Designing a nanobody against a Bacteroidia DUF4286 family protein

The starting design was a nanobody directed at a DUF4286 family protein from Bacteroidia. It sat across a helix and the neighboring strands of the target, touching them with all three of its CDR loops. Residues are numbered sequentially along each chain, not by an antibody scheme.

Target sequence: MYLFNASFYIEENDILAWNSWVRGEFLPRVEEASGGLKGEQYEVISSRAGSMRIFSIQWRCVEEELDILDKAVAEQLGNYQAQGADPSTWFCSIMKML

Starting nanobody: QVQLQESGGGLVQTGGSLRLSCKASGRGFKFYGMAWSRQAPGKQREFVASISPFGGYIYYSGSVKGRFTVSRDNAKETVYLQMNDLKPEDSAVYYCAARHISGGLTGEEFYDYWGRGTQVTVSS

Backbone model:
Amino acid sequence: MYLFNASFYIEENDILAWNSWVRGEFLPRVEEASGGLKGEQYEVISSRAGSMRIFSIQWRCVEEELDILDKAVAEQLGNYQAQGADPSTWFCSIMKML
Amino acid sequence: QVQLQESGGGLVQTGGSLRLSCKASGRGFKFYGMAWSRQAPGKQREFVASISPFGGYIYYSGSVKGRFTVSRDNAKETVYLQMNDLKPEDSAVYYCAARHISGGLTGEEFYDYWGRGTQVTVSS
């Protein structure tokens, strides 16, 4: 069992718009492209990145689903970047459950 | 642990092409994002290109976009950098690196393993 993670650094004034995009477009489109994988959204509340808040979206998956998630998430991050988002404000990582 | 070995460097004329390879050994290559960086004499090492674990996300520095292409073959545990339309300012030691993240972050704090580098020299 694996976790695919996408982390975001979001300015306070952008949080409402970002969250609207995540719930209305990002999560549904990744779910459609991945064959039904649902992301869970979290905030890192013990730390901040300067004036930015830190969010994590995590998909639980099997190893064979990592390829689809890598591509589906990247497509939506590309759409986000095309709307003006700074690519230095997010990253992805892969974790294995022990 | 991943060990990385670059190859394919050499001397080429301006406007020429080279293809670099980076062979990985060890466990878990397919779970790492991979990147290419380069360092010219007297300059800081700079980001060139990166590719996510399965090729979904590819990112280029502005100085190479449109001329260089990064790719990977997870079955062969190899990353490639196709360099076209080479310029004298592309002359550097090119390094392959494995990263525990992927995306648009280019800082070296995310690089877990580095290769030894391969020299690329572009003559006028």
């Amino acid at each position: 069992m694996y976790l695919f993670n996408a982390s975001f650094y979001i300015e306070e004034n952008d949080i409402l718009a970002w969250n609207s995009w995540v719930r209305g477009e990002f999560l549904p489109r990744v779910e459609e492209a991945s064959g039904g994988l649902k992301g869970e959204q979290y905030e890192v509340i013990s730390s901040r990145a300067g004036s930015m808040r830190i969010f994590s979206i995590q998909w639980r998956c099997v190893e064979e689903e990592l390829d689809i998630l890598d591509k589906a998430v990247a497509e939506q991050l590309g759409n986000y970047q095309a709307q003006g988002a700074d690519p230095s404000t997010w990253f992805c990582s892969i974790m294995k459950m022990l | 642990q991943v060990q990385l070995q670059e190859s394919g460097g050499g001397l080429v004329q301006t406007g020429g092409s080279l293809r670099l390879s980076c062979k990985a050994s060890g466990r878990g290559f397919k779970f790492y994002g991979m990147a290419w960086s380069r360092q010219a004499p007297g300059k800081q090492r700079e980001f060139v290109a990166s590719i996510s674990p399965f090729g979904g996300y590819i990112y280029y520095s502005g100085s190479v976009k449109g001329r260089f292409t990064v790719s990977r073959d997870n079955a062969k545990e190899t990353v490639y950098l196709q360099m076209n339309d080479l310029k004298p300012e592309d002359s550097a030691v090119y390094y392959c690196a494995a990263r525990h993240i992927s995306g648009g972050l280019t800082g070296e704090e995310f690089y877990d393993y580095w290769g030894r580098g391969t020299q690329v020299t572009v003559s006028s």

In CDR1, binder K30 formed a salt bridge with target E63, and F31 lay against target Y2, E63 and L66. CDR2 gathered around the target's helical D70, hydrogen bonding to it through S52 and the backbone of F54, G55 and G56. Binder P53, Y57 and Y59 touched target I94, A74 and P87, respectively. In CDR3, I101 and L105 met target F91, while S102 paired its backbone with that of target C92.

Nothing was measured in a laboratory: the structures were predicted, and each effect was judged by computation. Each round was compared with the working design, the best one up to that point.

Round 1 tried I101S in CDR3, and the predicted effect was strongly negative. Isoleucine had rested against target F91, whereas the serine variant could not be placed reliably on the target. A small polar side chain probably could not replace that hydrophobic contact.

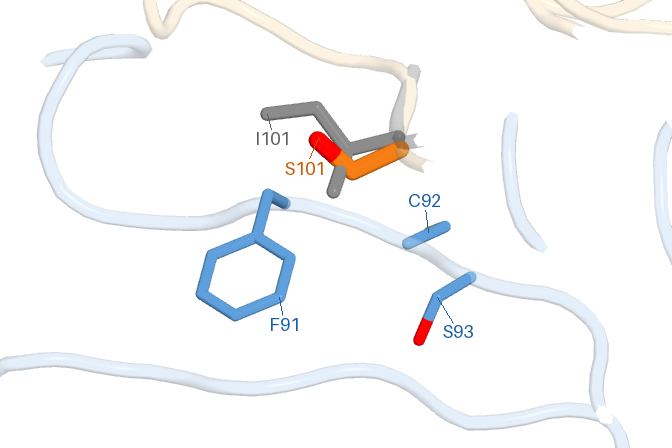
Binder swap I101S near target F91, C92 and S93, with the old side chain gray, the new one orange and target residues blue. Here and below, any dashes link polar atoms that lie close in one sampled model; the text goes by what most predictions agree on, which may be fewer bonds.

In round 2, G56R in CDR2 made the modelled interaction much weaker. Arginine formed salt bridges with target D67 and D70 and reached K71 and A74, while binder Y57 gained contacts. However, the hydrogen bonds to D70 from binder positions 52, 54, 55 and 56 all disappeared. The new charge pairing apparently did not repay that loss.

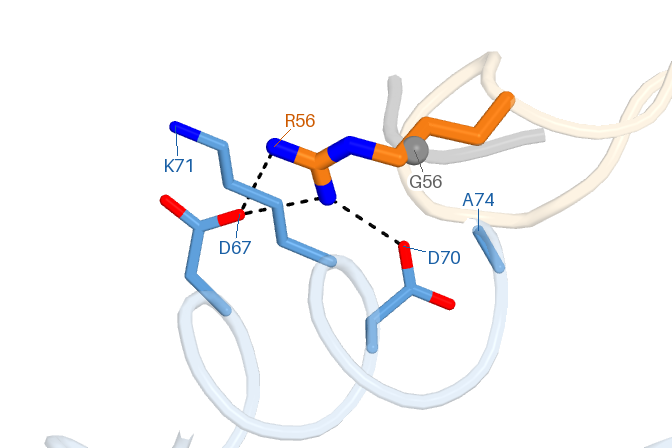
G56R with target D67, D70, K71 and A74.

Round 3 brought F54N, with a strongly negative predicted effect. The phenylalanine ring had covered target L66, D67 and D70, and with asparagine no dependable binding arrangement emerged. This stretch of helix seems to need a broad side chain lying over it.

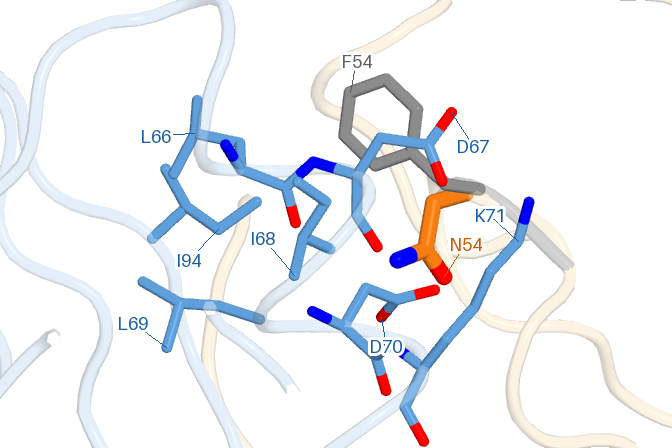
F54N, laid onto the earlier design's pose, with target L66, D67, D70 and nearby residues.

With G55K in round 4, the modelled interaction became far weaker. Glycine had offered its backbone to target D70, but the lysine variant's placement was uncertain. Glycine allows backbone angles that other residues resist, and the loop may depend on them here.

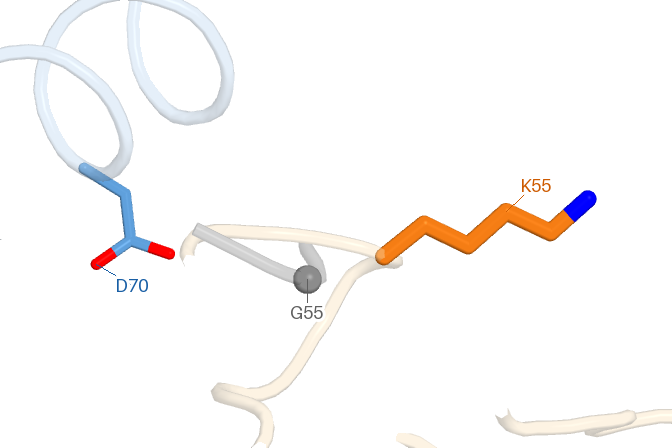
G55K beside target D70.

Round 5 tested F54Y, and the predicted effect was positive. Tyrosine kept the packing against target L66, D67 and D70 and the backbone bond to D70. The unchanged contacts do not explain the gain, although a hydroxyl may suit these acidic surroundings. The swap entered the working design.

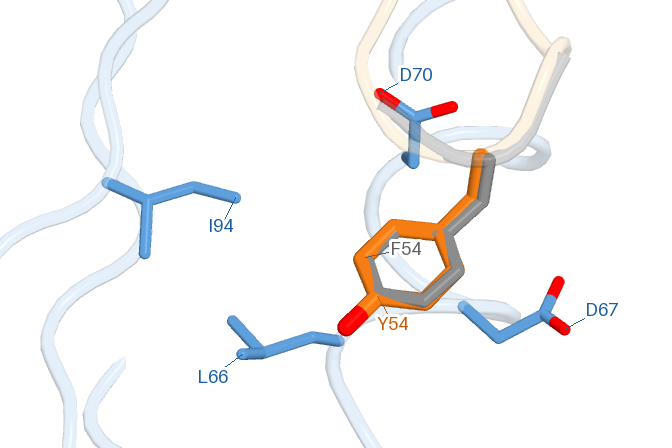
F54Y with target L66, D67, D70 and I94.

Y57D, in round 6, weakened the modelled interaction. Aspartate still touched target A74, and new hydrogen bonds linked binder Y59 to target W90 and binder G104 to target P87 and W90. The contacts leave the decline unexplained, but a short charged group may cover alanine less well than a ring. Y57 stayed.

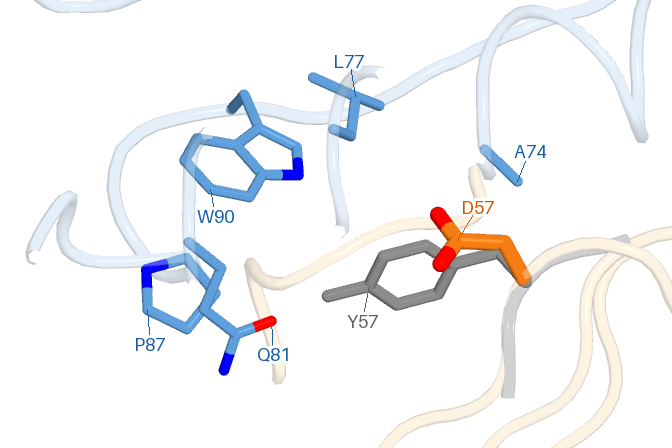
Y57D with target A74, L77, Q81, P87 and W90.

Round 7 combined Y54F with I101V, and the predicted effect was negative. Both residues kept their partners, F54 on the target helix and V101 on target F91. Undoing the earlier tyrosine gain probably contributed, so the cost of the smaller valine, if any, could not be separated.

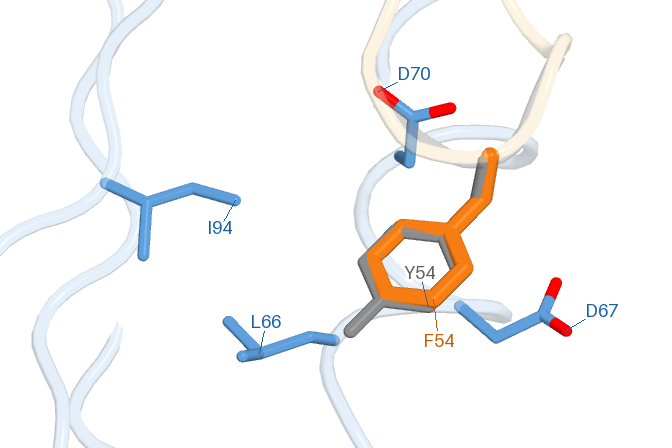
Y54F with target L66, D67, D70 and I94.

In round 8, S102W in CDR3 strengthened the modelled interaction. Tryptophan preserved serine's backbone pairing with target C92 and spread over F4, C92, S93 and I94, plausibly burying strand surface that serine had left open. Binder Y57 also gained contacts with target L77 and W90, and G104 bonded to the backbone of target P87, though G55 lost its bond to D70. W102 was carried forward.

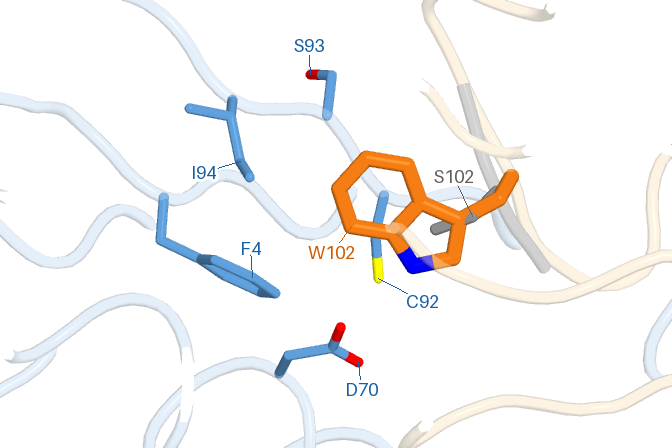
S102W with target F4, D70, C92, S93 and I94.

Round 9 paired G56Y with Y59M, for a positive predicted effect. In place of glycine's backbone bond to target D70, Y56 hydrogen bonded to D67 and lay along D67, D70 and K71. M59 touched target P87, as tyrosine had. Unlike arginine at 56, tyrosine left the bonds from binder positions 52 and 54 to D70 intact, which may have mattered. Both swaps joined the working design, and neither could be credited alone.

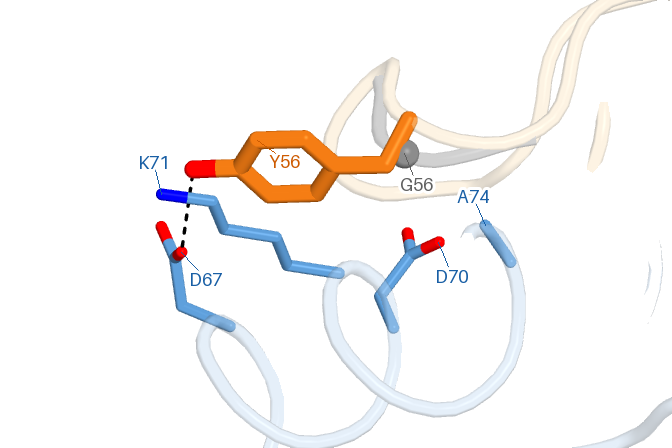
G56Y with target D67, D70, K71 and A74.

The modelled interaction grew weaker with W102Y in round 10. Tyrosine retained the backbone bond and packing at target C92 but lost F4, S93 and I94. Its single ring was probably too small to span the patch, and tryptophan remained.

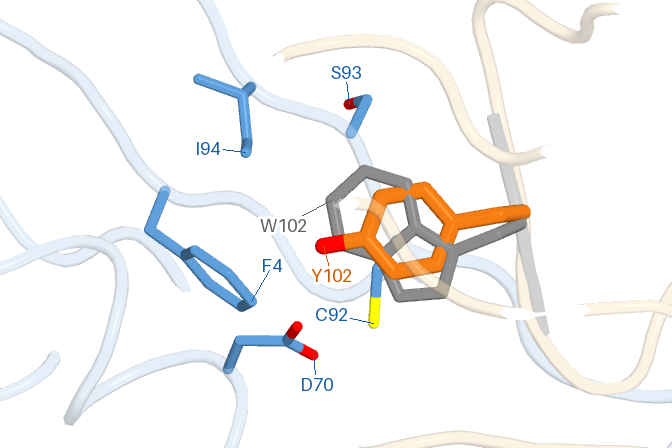
W102Y with target F4, D70, C92, S93 and I94.

Round 11 introduced Y57R and L105E together, and the predicted effect was strongly negative. R57 hydrogen bonded to target Q81 but gave up tyrosine's contacts with A74, L77 and W90. E105 only grazed target S88 and F91, where leucine had packed, and lost the backbone bond to W90. Both swaps put charge beside largely nonpolar surface, so either or both could have been responsible.

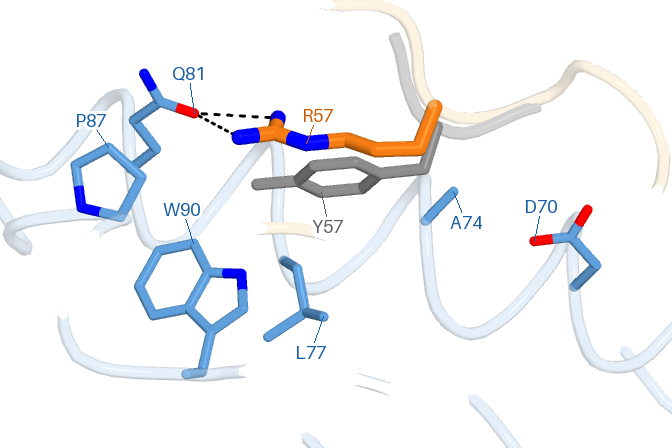
Y57R with target D70, A74, L77, Q81, P87 and W90.

K30N, tried in CDR1 in round 12, left the modelled interaction essentially unchanged. The salt bridge to target E63 vanished, and asparagine found no lasting partner. That pair evidently added little, as is common for salt bridges exposed to water. The working design kept K30.

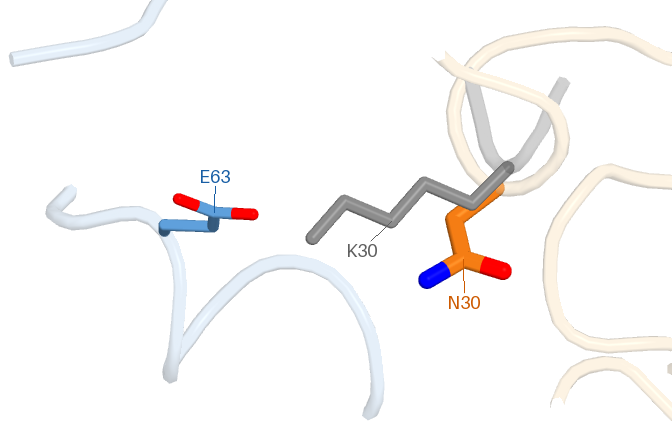
K30N beside target E63.

Round 13 tested W102S, with a negative predicted effect. The backbone pairing with target C92 survived and binder G55 regained its bond to D70, but the packing across F4, C92, S93 and I94 was gone. As with tyrosine, the result pointed to the value of tryptophan's broad side chain.

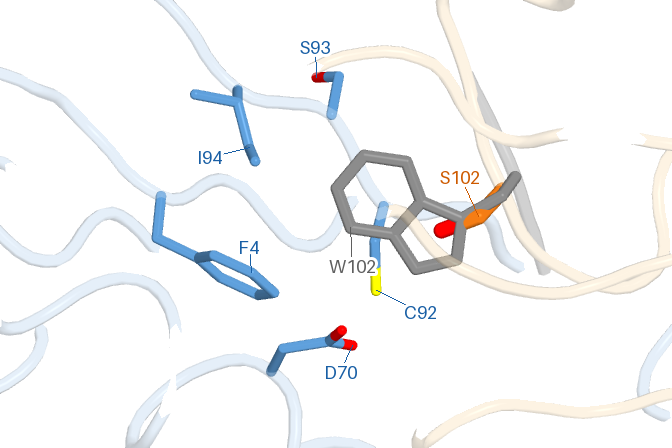
W102S with target F4, D70, C92, S93 and I94.

In round 14, S52A and Y54F together made the modelled interaction weaker. Alanine could not supply serine's hydrogen bond and scarcely reached target D70, while F54 kept tyrosine's contacts. Each swap removed a hydroxyl, and this round could not divide the loss between them.

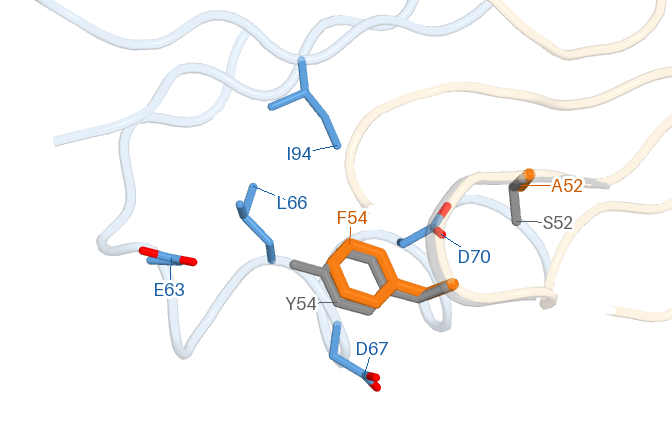
S52A and Y54F with target E63, L66, D67, D70 and I94.

For G55L in round 15, the predicted effect was strongly negative. Glycine by then hardly touched target D70, and leucine did no more, so contacts did not account for the drop. Since lysine had also fared badly, the likelier cause was that the loop's shape needed glycine.

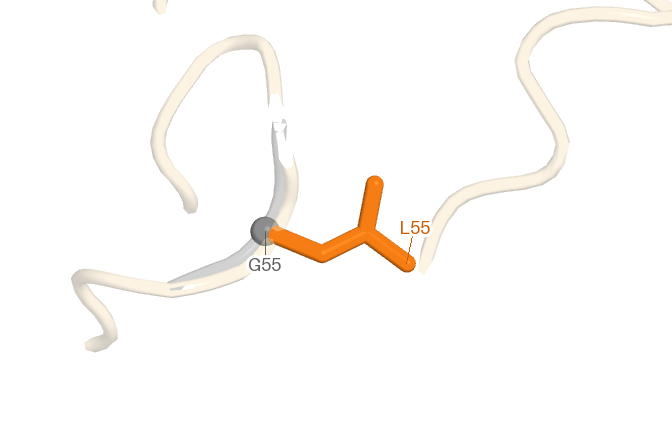
G55L, with no target residue close enough to be drawn.

Round 16 combined I101K and G104S, and the modelled interaction weakened. K101 still lay against target F91, and S104 kept glycine's backbone bond to target W90, but binder L105 lost its contact with F91. Either swap may have disturbed how CDR3 settled on the strand.

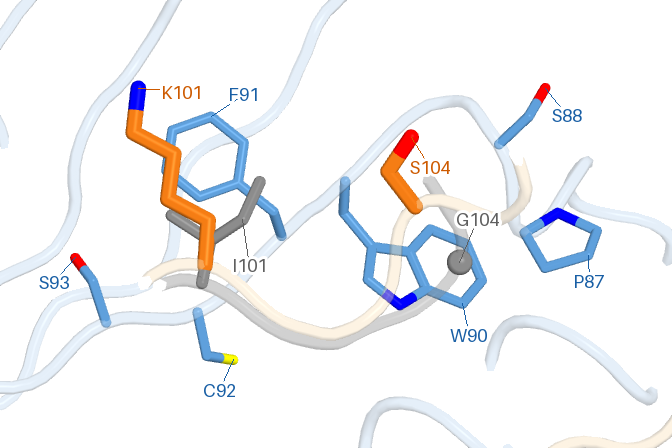
I101K and G104S with target P87, S88, W90, F91, C92 and S93.

Round 17 tried S52A alone, and the predicted effect was negative. Serine's hydrogen bond to target D70 gave way to a glancing contact. With Y54 still present, this suggested that the serine hydroxyl mattered in its own right.

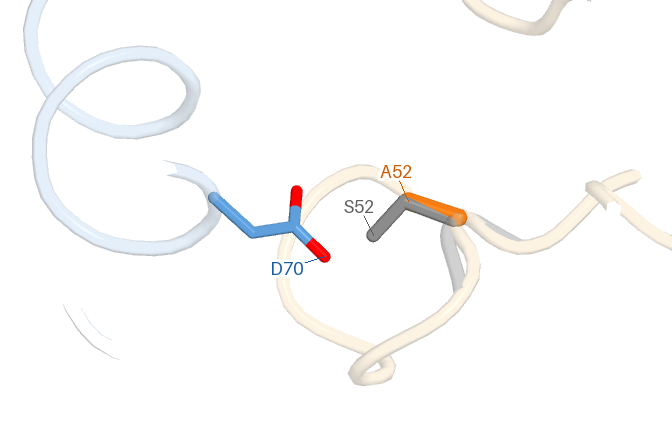
S52A beside target D70.

The best design overall was the one reached in round 9, carrying F54Y, G56Y, Y59M and S102W. Its modelled interaction was far stronger than that of the starting design, and its interface was predicted with confidence.

Final nanobody: QVQLQESGGGLVQTGGSLRLSCKASGRGFKFYGMAWSRQAPGKQREFVASISPYGYYIMYSGSVKGRFTVSRDNAKETVYLQMNDLKPEDSAVYYCAARHIWGGLTGEEFYDYWGRGTQVTVSS

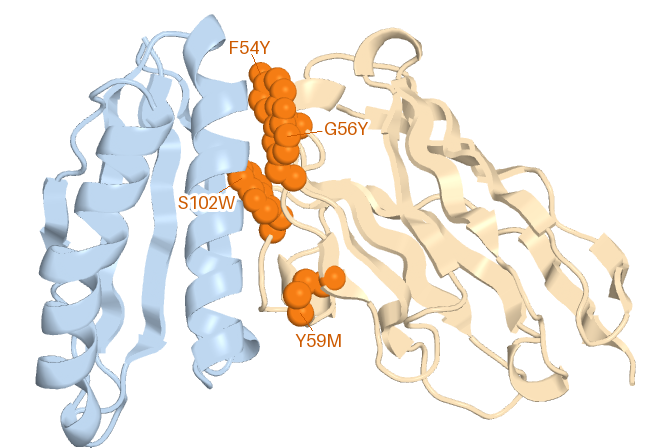
The final complex, with the target pale blue, the binder pale orange and side chains that differ from the start as orange spheres.

On this target, the predictions favor a binder that holds the helix around D70 while covering the neighboring strands. In CDR2, that means serine at 52 to bond with D70, tyrosine at 54 to lie over the helix, glycine at 55, and tyrosine at 57 against target A74 and L77. Tyrosine at 56 and methionine at 59 were favored as a pair. In CDR3, the predictions favor tryptophan at 102 across target F4 and C92 to I94, with the hydrophobic I101 and L105 retained beside F91 and backbone pairing to W90 and C92 preserved.

The predictions argue against small polar residues at binder positions 54 and 101, smaller side chains at 102, bulk at 55 and charge at 57. They also disfavor gaining salt bridges at the expense of the hydrogen bonds around target D70, whereas the salt bridge from binder K30 appeared dispensable.